A phenylalanine sits among leucines on the helical surface of this target, a MerR family DNA-binding protein from Ruegeria, and a 70-residue minibinder is modelled against it. The structures and outcomes here all come from computation, so treat them as plausible predictions that nobody has measured.

Target sequence: MIAIGEASRQSEVGIETICYYEREGIVPLPALALNNRRRYSASDVGRLRFLKKCRDLGFPLSDAKALLELSEGSAEDCRQVKELAEAHIASVRSKIDELRRLE

Starting binder: PPMTFRELVERLRRAVEAAAGSPDGGLVFIEAVLELIAFLVTNPDASPEDRAEFDEFVEWAGEVQRRRRQ

The two are predicted to dock like this:
């Protein structure tokens, strides 16, 4: 278990963004130590790192949350993973084609 | 030399298999999917064959997760 500063460094997610994700329910609230400070497990850091990757790829935050929830869900969720991936890839390729036409 | 899409898929397949029995298996699966998406989005040379292999990977990895969850 690590403190929020180290969780921020390991995930490359800023501390204010971590707090935002927790307030909005995008990630679960972390465990509290006896001194009421937030403590982060390896799984907590993994979720934050996953969200960072989604943001870097341009996923809307709602889709990133859905993918994270699917990672913790049932086997039927692999179909939703494919659907979200296909929609995102198509969206990015369409945007690239649009920008190329403005050249 | 840069890794080909096929080489990336093979590496990620091994990672999914290694994590299948662990509590982190679902996250490893989804992270692998993201790495493949990143490749497909950022590489102008991505082909229809690469896309077909992506679809096959997701179906295969989903089956691995189903079996390992119970």
């Amino acid at each position: 278990m690590i403190a929020i500063g180290e969780a921020s460094r390991q995930s490359e997610v800023g501390i204010e963004t971590i707090c935002y994700y927790e307030r909005e329910g995008i990630v679960p609230l972390p465990a509290l130590a006896l001194n009421n400070r937030r403590r982060y497990s390896a799984s907590d850091v993994g979720r934050l790192r996953f969200l960072k990757k989604c943001r870097d790829l341009g996923f809307p935050l709602s889709d990133a949350k859905a993918l994270l929830e699917l990672s913790e869900g049932s086997a039927e969720d692999c179909r939703q993973v494919k659907e979200l991936a296909e929609a995102h890839i198509a969206s990015v390729r369409s945007k690239i084609d649009e920008l190329r036409r403005l050249e | 030399p840069p890794m080909t899409f096929r080489e990336l898929v093979e590496r990620l397949r091994r990672a999914v298999e290694a994590a299948a029995g662990s509590p982190d298996g679902g996250l490893v699966f989804i992270e692998a999917v993201l790495e493949l998406i990143a490749f497909l989005v950022t590489n102008p040379d991505a082909s229809p064959e690469d896309r077909a292999e992506f679809d096959e990977f997701v179906e295969w990895a989903g089956e691995v997760q189903r079996r390992r969850r119970q």

At the start, the binder's second helix lays Ile30, Leu34, Ile37 and Val41 along a nonpolar strip running from the target's Phe50 past Phe59 to Ile89 and Val92. Its third helix forms salt bridges with the target's Lys82 and Glu86. Every substitution below is in the binder.

## Round 1: I37R

With I37R, the design is predicted to bind worse. Ile37, in the second helix, rests against the target's Phe59, Ala85 and Ile89. The arginine variant has no reliable placement on the target, but a long, charged side chain is probably a poor match for that greasy patch. Ile37 stays.

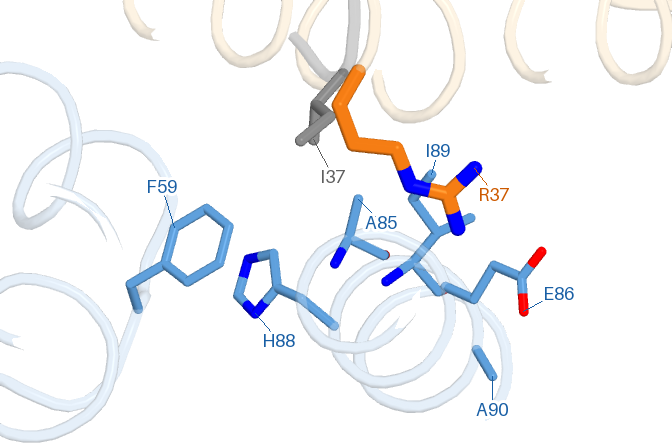
I37R, overlaid on the earlier design's pose near target Phe59, Ala85 and Ile89, with the old side chain gray, the new one orange and target residues blue. Throughout, dashed lines are the polar contacts of just the one model drawn; the text counts only contacts that most of the models share.

## Round 2: L40Y and R69V

Predicted affinity is lower with L40Y and R69V, so neither is kept. Leu40 touches the target's Ile89, while Arg69, at the end of the third helix, hydrogen-bonds to the backbone of target Gly73. Valine's side chain cannot make that bond, though the paired changes and an uncertain pose leave the cause open.

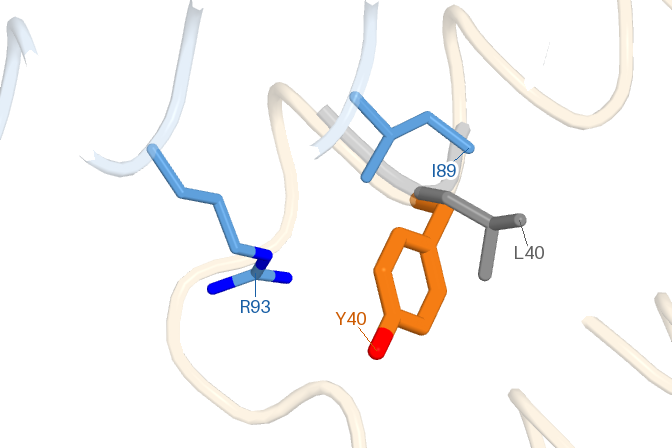
L40Y beside target Ile89 and Arg93.

## Round 3: F29A

F29A is predicted to bind worse and is dropped. Phe29 has no consistent contact with the target, and the alanine variant cannot be placed confidently, so contacts don't explain the loss. Perhaps bulk here supports the second helix or shields the edge of the interface.

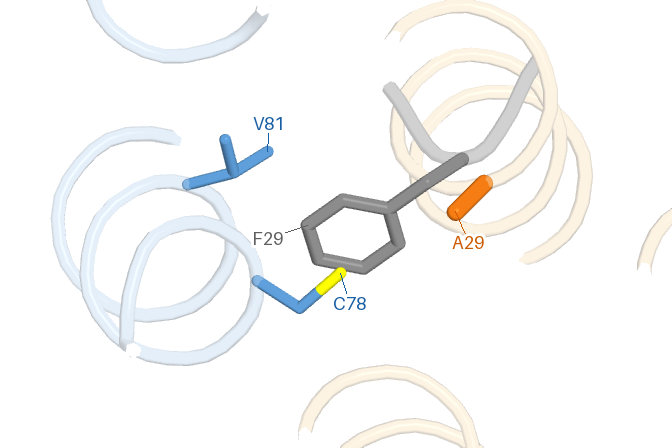
F29A near target Cys78 and Val81.

## Round 4: G62M

Putting in G62M lowers predicted affinity. Gly62, in the third helix, just grazes the target's Cys78. The variant's pose is unsettled, but a plausible reading is that there is too little room for a side chain as long as methionine. The starting design stands.

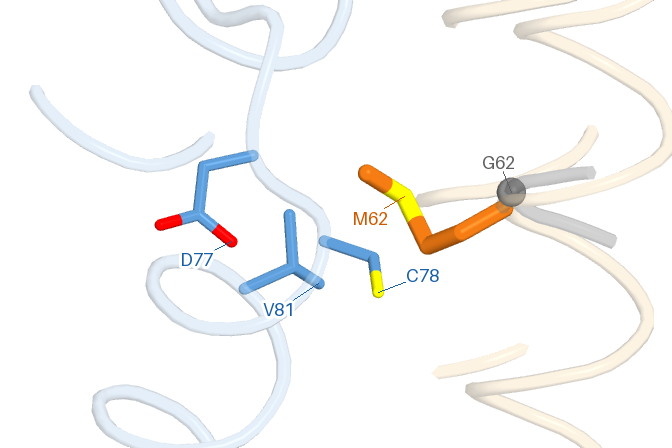
G62M near target Asp77, Cys78 and Val81.

## Round 5: E31A

E31A is also predicted to bind worse and is discarded. Glu31 makes only faint contact with the target's Gly46, Phe50 and Lys53, and the alanine variant has no dependable pose. Since the target's Arg49 and Lys53 are nearby, the negative charge may matter more than those light contacts suggest.

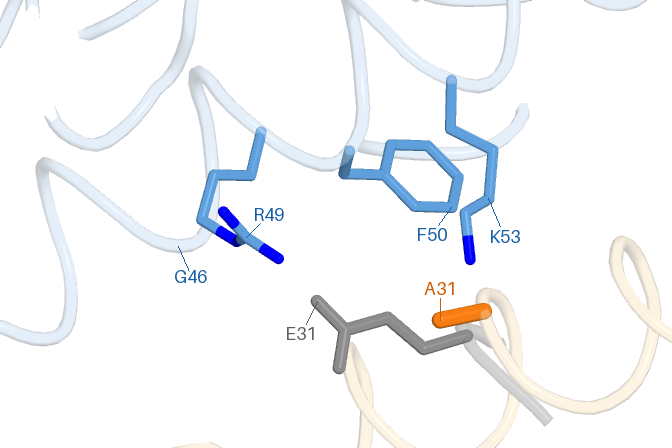
E31A near target Gly46, Arg49, Phe50 and Lys53.

## Round 6: E31M, V33A, A46R and V58L

Together, E31M, V33A, A46R and V58L give lower predicted affinity, and none is retained. The acid at 31 is gone again, Val33 shrinks where it met the target's Val81, and Val58 changes shape beside the target's Lys82. The binder's loop residue Ala46, which brushed the target's Arg93, now carries a like charge. With no trustworthy pose, any of these could be responsible.

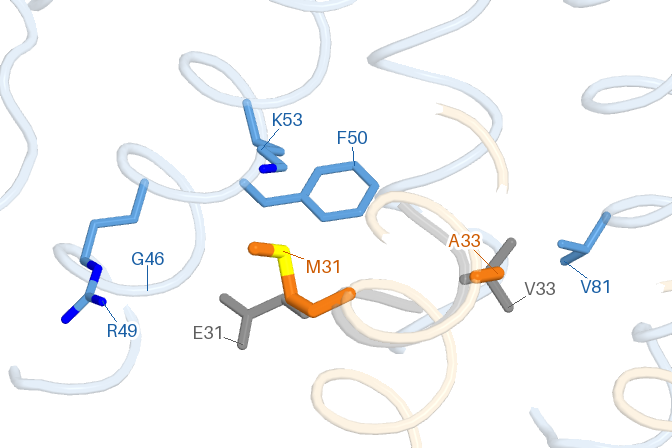
E31M and V33A with target Arg49, Phe50, Lys53 and Val81.

## Round 7: L34G and G62E

The L34G and G62E variant is predicted to bind far worse and is rejected. Leu34 sits in the middle of the nonpolar strip, against the target's Phe50, Cys54, Leu57 and Phe59. Glycine would leave a cavity there and make the helix floppier, while glutamate puts another long side chain near the target's Cys78. Losing the leucine is a likely cause, but it isn't tested alone and no clear pose emerges.

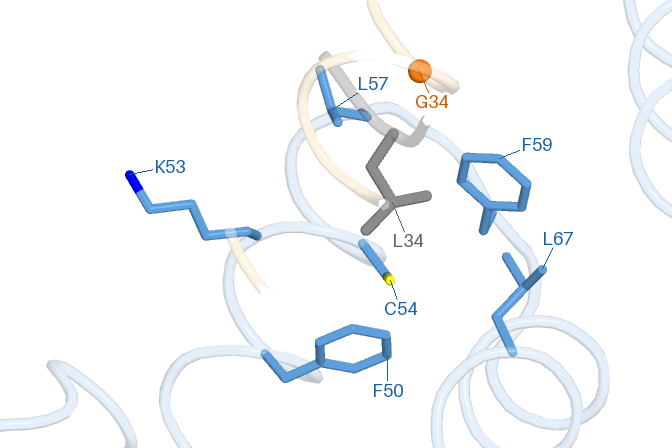
L34G among target Phe50, Cys54, Leu57 and Phe59.

## Round 8: G26Y, A38K, V58K and R66V

Predicted affinity falls steeply with G26Y, A38K, V58K and R66V, so the starting design remains the best design so far. Tyrosine adds bulk where Gly26 skimmed the target's Ser71, and Arg66, which lay against target Ala75, is shortened. Lysines replace Ala38 beside the target's Leu57 and Val58 beside its Lys82, setting charge against a nonpolar residue and against a like charge. These are only suspects, as the variant has no reliable placement.

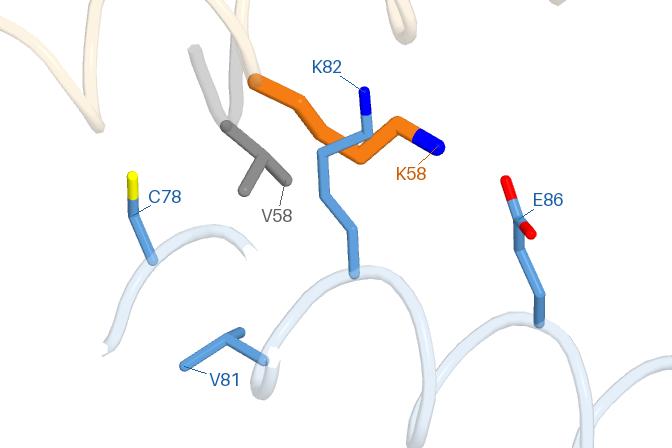
V58K, overlaid on the earlier design's pose near target Cys78, Val81, Lys82 and Glu86.

## Round 9: L40V

L40V is predicted to bind worse and is not kept. Leu40 reaches the target's Ile89 with its side chain and hydrogen-bonds to target Arg93 through its backbone. The variant's pose is uncertain, but valine is shorter and less comfortable in a helix, which could compromise either interaction.

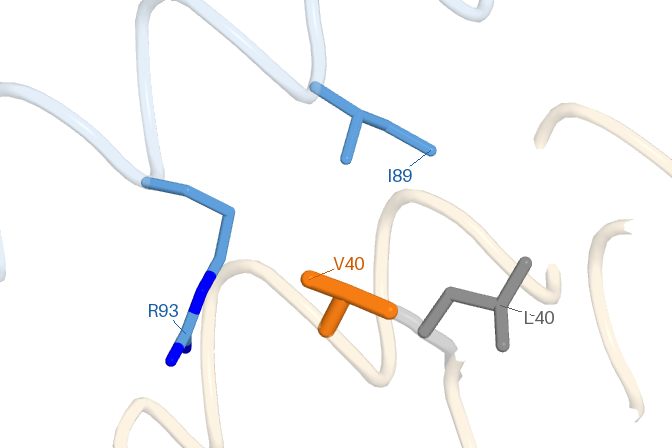
L40V beside target Ile89 and Arg93.

## Round 10: F29W

With F29W, predicted affinity is higher, and this becomes the best design so far. Where phenylalanine had no consistent partner, tryptophan lies against the target's Ser71. The larger ring seems to extend the interface at its edge. Together with the alanine result, this suggests that position 29 benefits from bulk.

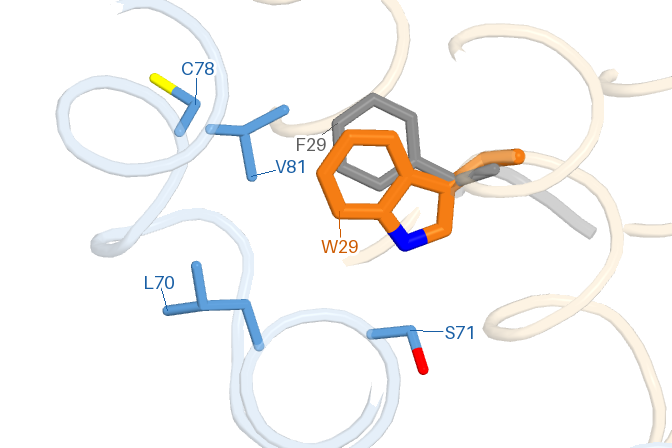
F29W near target Leu70, Ser71, Cys78 and Val81.

## Round 11: V33T and R51V

Adding V33T and R51V gives a design predicted to bind worse, and both are dropped. Val33 by now only brushes the target's Val81, whereas Arg51, in the third helix, forms a salt bridge with target Glu86. Valine cannot replace that ion pair, and threonine adds a hydroxyl near a nonpolar surface. No convincing pose emerges to help separate the two effects.

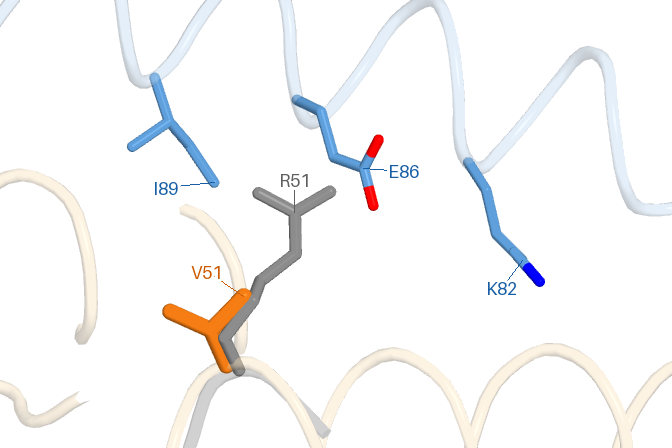
R51V near target Lys82, Glu86 and Ile89.

## Round 12: I37L and L40G

Predicted affinity drops with I37L and L40G, so neither goes forward. Leucine at 37 keeps the target's Ala85 but loses Phe59 and Ile89, and glycine at 40 gives up Ile89 too. Binder residues Leu34, Ala38 and Val41 also lose contacts, while Leu27 and Trp29 gain some. The helix appears to loosen at one end, with gains at the other too small to compensate.

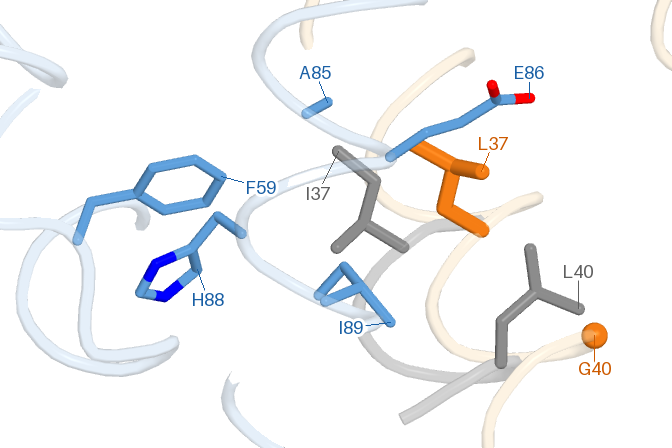
I37L and L40G near target Phe59, Ala85 and Ile89.

## Round 13: I30L and L40Y

I30L with L40Y leaves predicted affinity about the same, and the pair is not adopted. Leu30 meets the same target residues as Ile30 did: Phe50, Ser71 and Val81. Tyr40 keeps the target's Ile89 and also leans on Arg93, while binder Ala38 loses target Leu57. Tyrosine can apparently be accommodated at 40, although opposing effects could be cancelling.

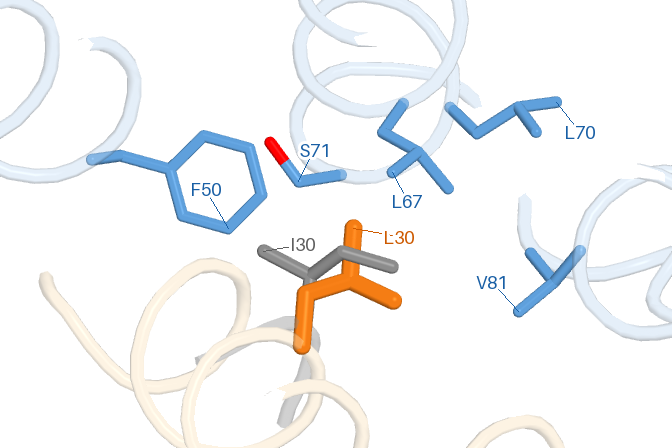
I30L among target Phe50, Leu67, Leu70, Ser71 and Val81.

## Round 14: V58I and G62S

The combination of V58I and G62S is predicted to bind better, and both are carried forward. Ile58 meets the target's Cys78, Val81 and Lys82, as valine did, with one more carbon to fill the space. Ser62 settles against target Cys78, where glycine had only grazed Ala75. Modest growth seems to suit this face of the third helix, though neither substitution can be credited alone. The gain comes despite binder Asp55 lying close to the like-charged target Glu86.

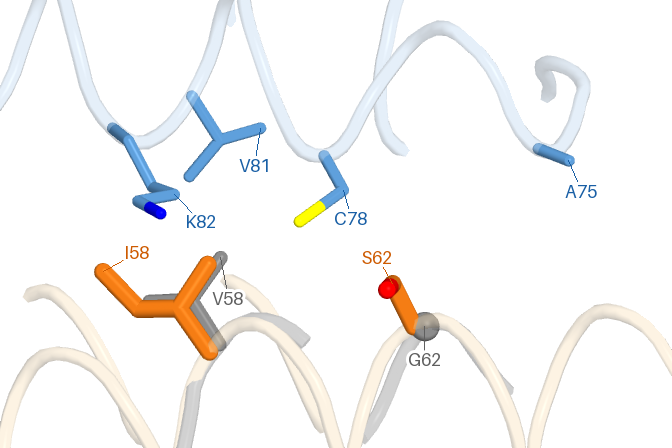
V58I and G62S near target Ala75, Cys78, Val81 and Lys82.

## Round 15: I30L

On its own, I30L raises predicted affinity and joins the best design so far. In this background Ile30 touches the target's Phe50, Leu67, Leu70 and Ser71. Leucine trades Leu67 for Val81, and binder Leu34 picks up target Lys53. Branching farther from the backbone may fit this pocket better. The neutral result in round 13 could reflect the accompanying Tyr40 or the different third helix.

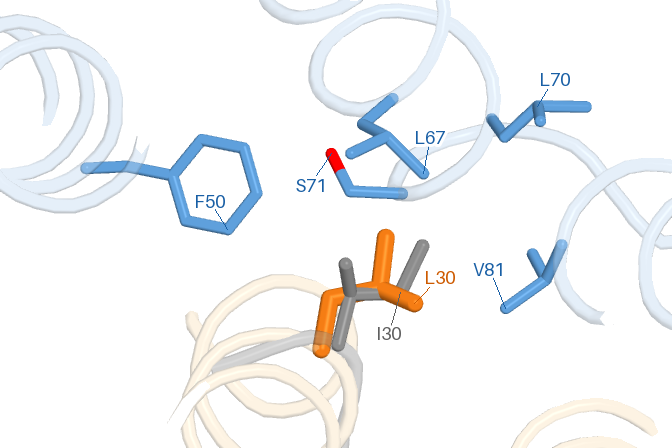
I30L with target Phe50, Leu67, Leu70, Ser71 and Val81.

## Round 16: E35D

E35D makes no real difference to predicted affinity, so Glu35 stays. Glutamate here has no regular partner, whereas aspartate forms a salt bridge with the target's Lys53. However, binder Glu31, which by now pairs with that same lysine, loses its bridge. One ion pair appears simply to replace another.

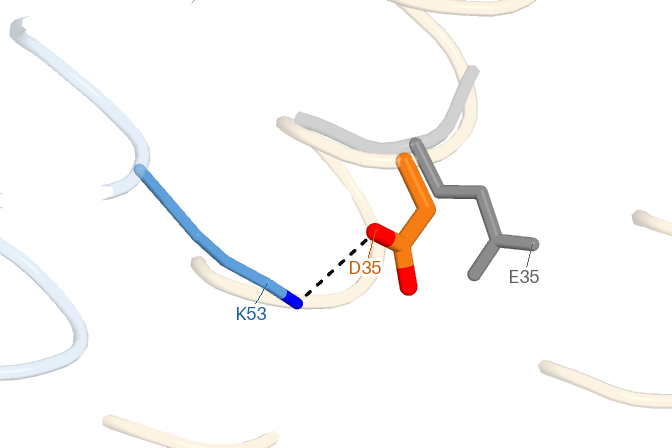
E35D beside target Lys53.

## Round 17: V41L, F54L, D55L and A61G

With V41L, F54L, D55L and A61G, the design is predicted to bind better, and all four are kept. Leu41 holds valine's contacts with the target's Ile89 and Val92, using a larger side chain. Leu55 lies along target Lys82 and Glu86, where Asp55 touched only Lys82, and removing an acid near Glu86 may relieve repulsion. Leu54 merely brushes target Ile89, having lost phenylalanine's hold on it and on Ala85, and position 61 has no steady contact either way. Elsewhere, binder Leu30 gains target Leu67 and Trp29 loses Val81. The benefit belongs to the set as a whole.

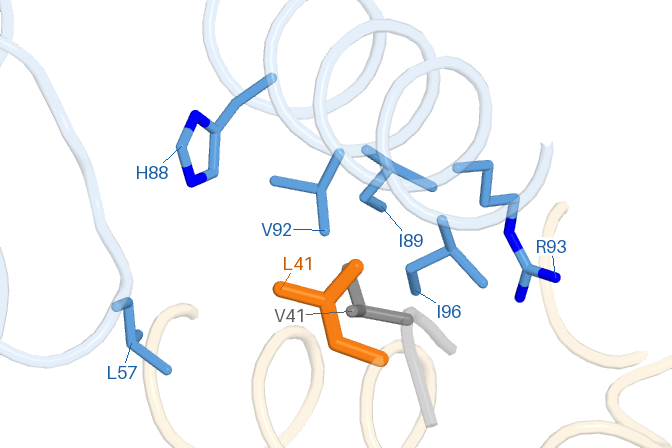
V41L near target Leu57, Ile89, Val92 and Arg93.

## Round 18: L27I, R51N, E59K and R69K

L27I, R51N, E59K and R69K bring a large drop in predicted affinity and are rejected. Ile27 only skims the target's Gly46 and Phe50, where leucine sat firmly. Asn51 loses the salt bridge to target Glu86, Lys59 replaces the bridge to target Lys82 with a like charge, and Lys69 loses the hydrogen bond to target Gly73. Removing three polar anchors at once probably hurts, but their individual shares are unknown.

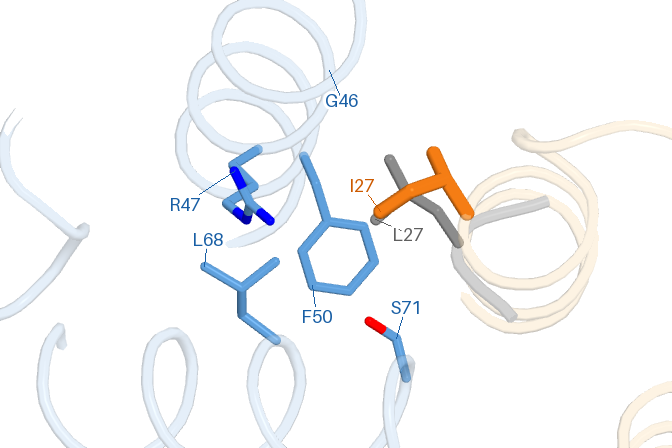
L27I near target Gly46, Phe50 and Ser71.

## What the predictions favor

The best design overall comes from round 17 and carries F29W, I30L, V41L, F54L, D55L, V58I, A61G and G62S. It is predicted to bind far better than the start, with a confidently modelled interface.

Final binder: PPMTFRELVERLRRAVEAAAGSPDGGLVWLEAVLELIAFLLTNPDASPEDRAELLEFIEWGSEVQRRRRQ

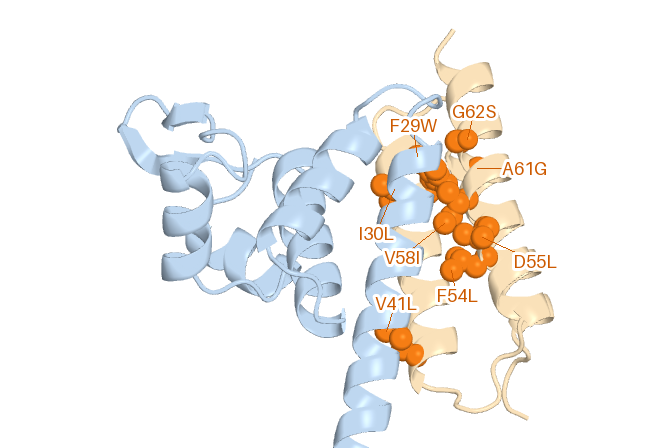
The final complex, with the target pale blue, the binder pale orange and side chains that differ from the start as orange spheres.

The predictions favor a continuous aliphatic face on the binder's second helix. Leucines at 27, 30 and 34 surround the target's Phe50, Ile37 covers Phe59, Ala85 and Ile89, and Leu41 meets Ile89 and Val92. Leucine suits position 40, and tryptophan is favored at 29, although it has no firm target contact in the final model. On the third helix, the best design has nonpolar Leu55 and Ile58 along the target's Lys82, and a small serine at 62 against Cys78.

Around that core, the predictions favor complementary polar groups: binder Glu31 with target Arg49 and Lys53, Arg51 with Glu86, Glu59 with Lys82, and Arg69 with the Gly73 backbone. They argue against charge in the nonpolar strip, smaller side chains at 29, 34 or 40, long ones at 62, and removing or reversing those charged anchors, bearing in mind that several of these lessons come from substitutions made in groups.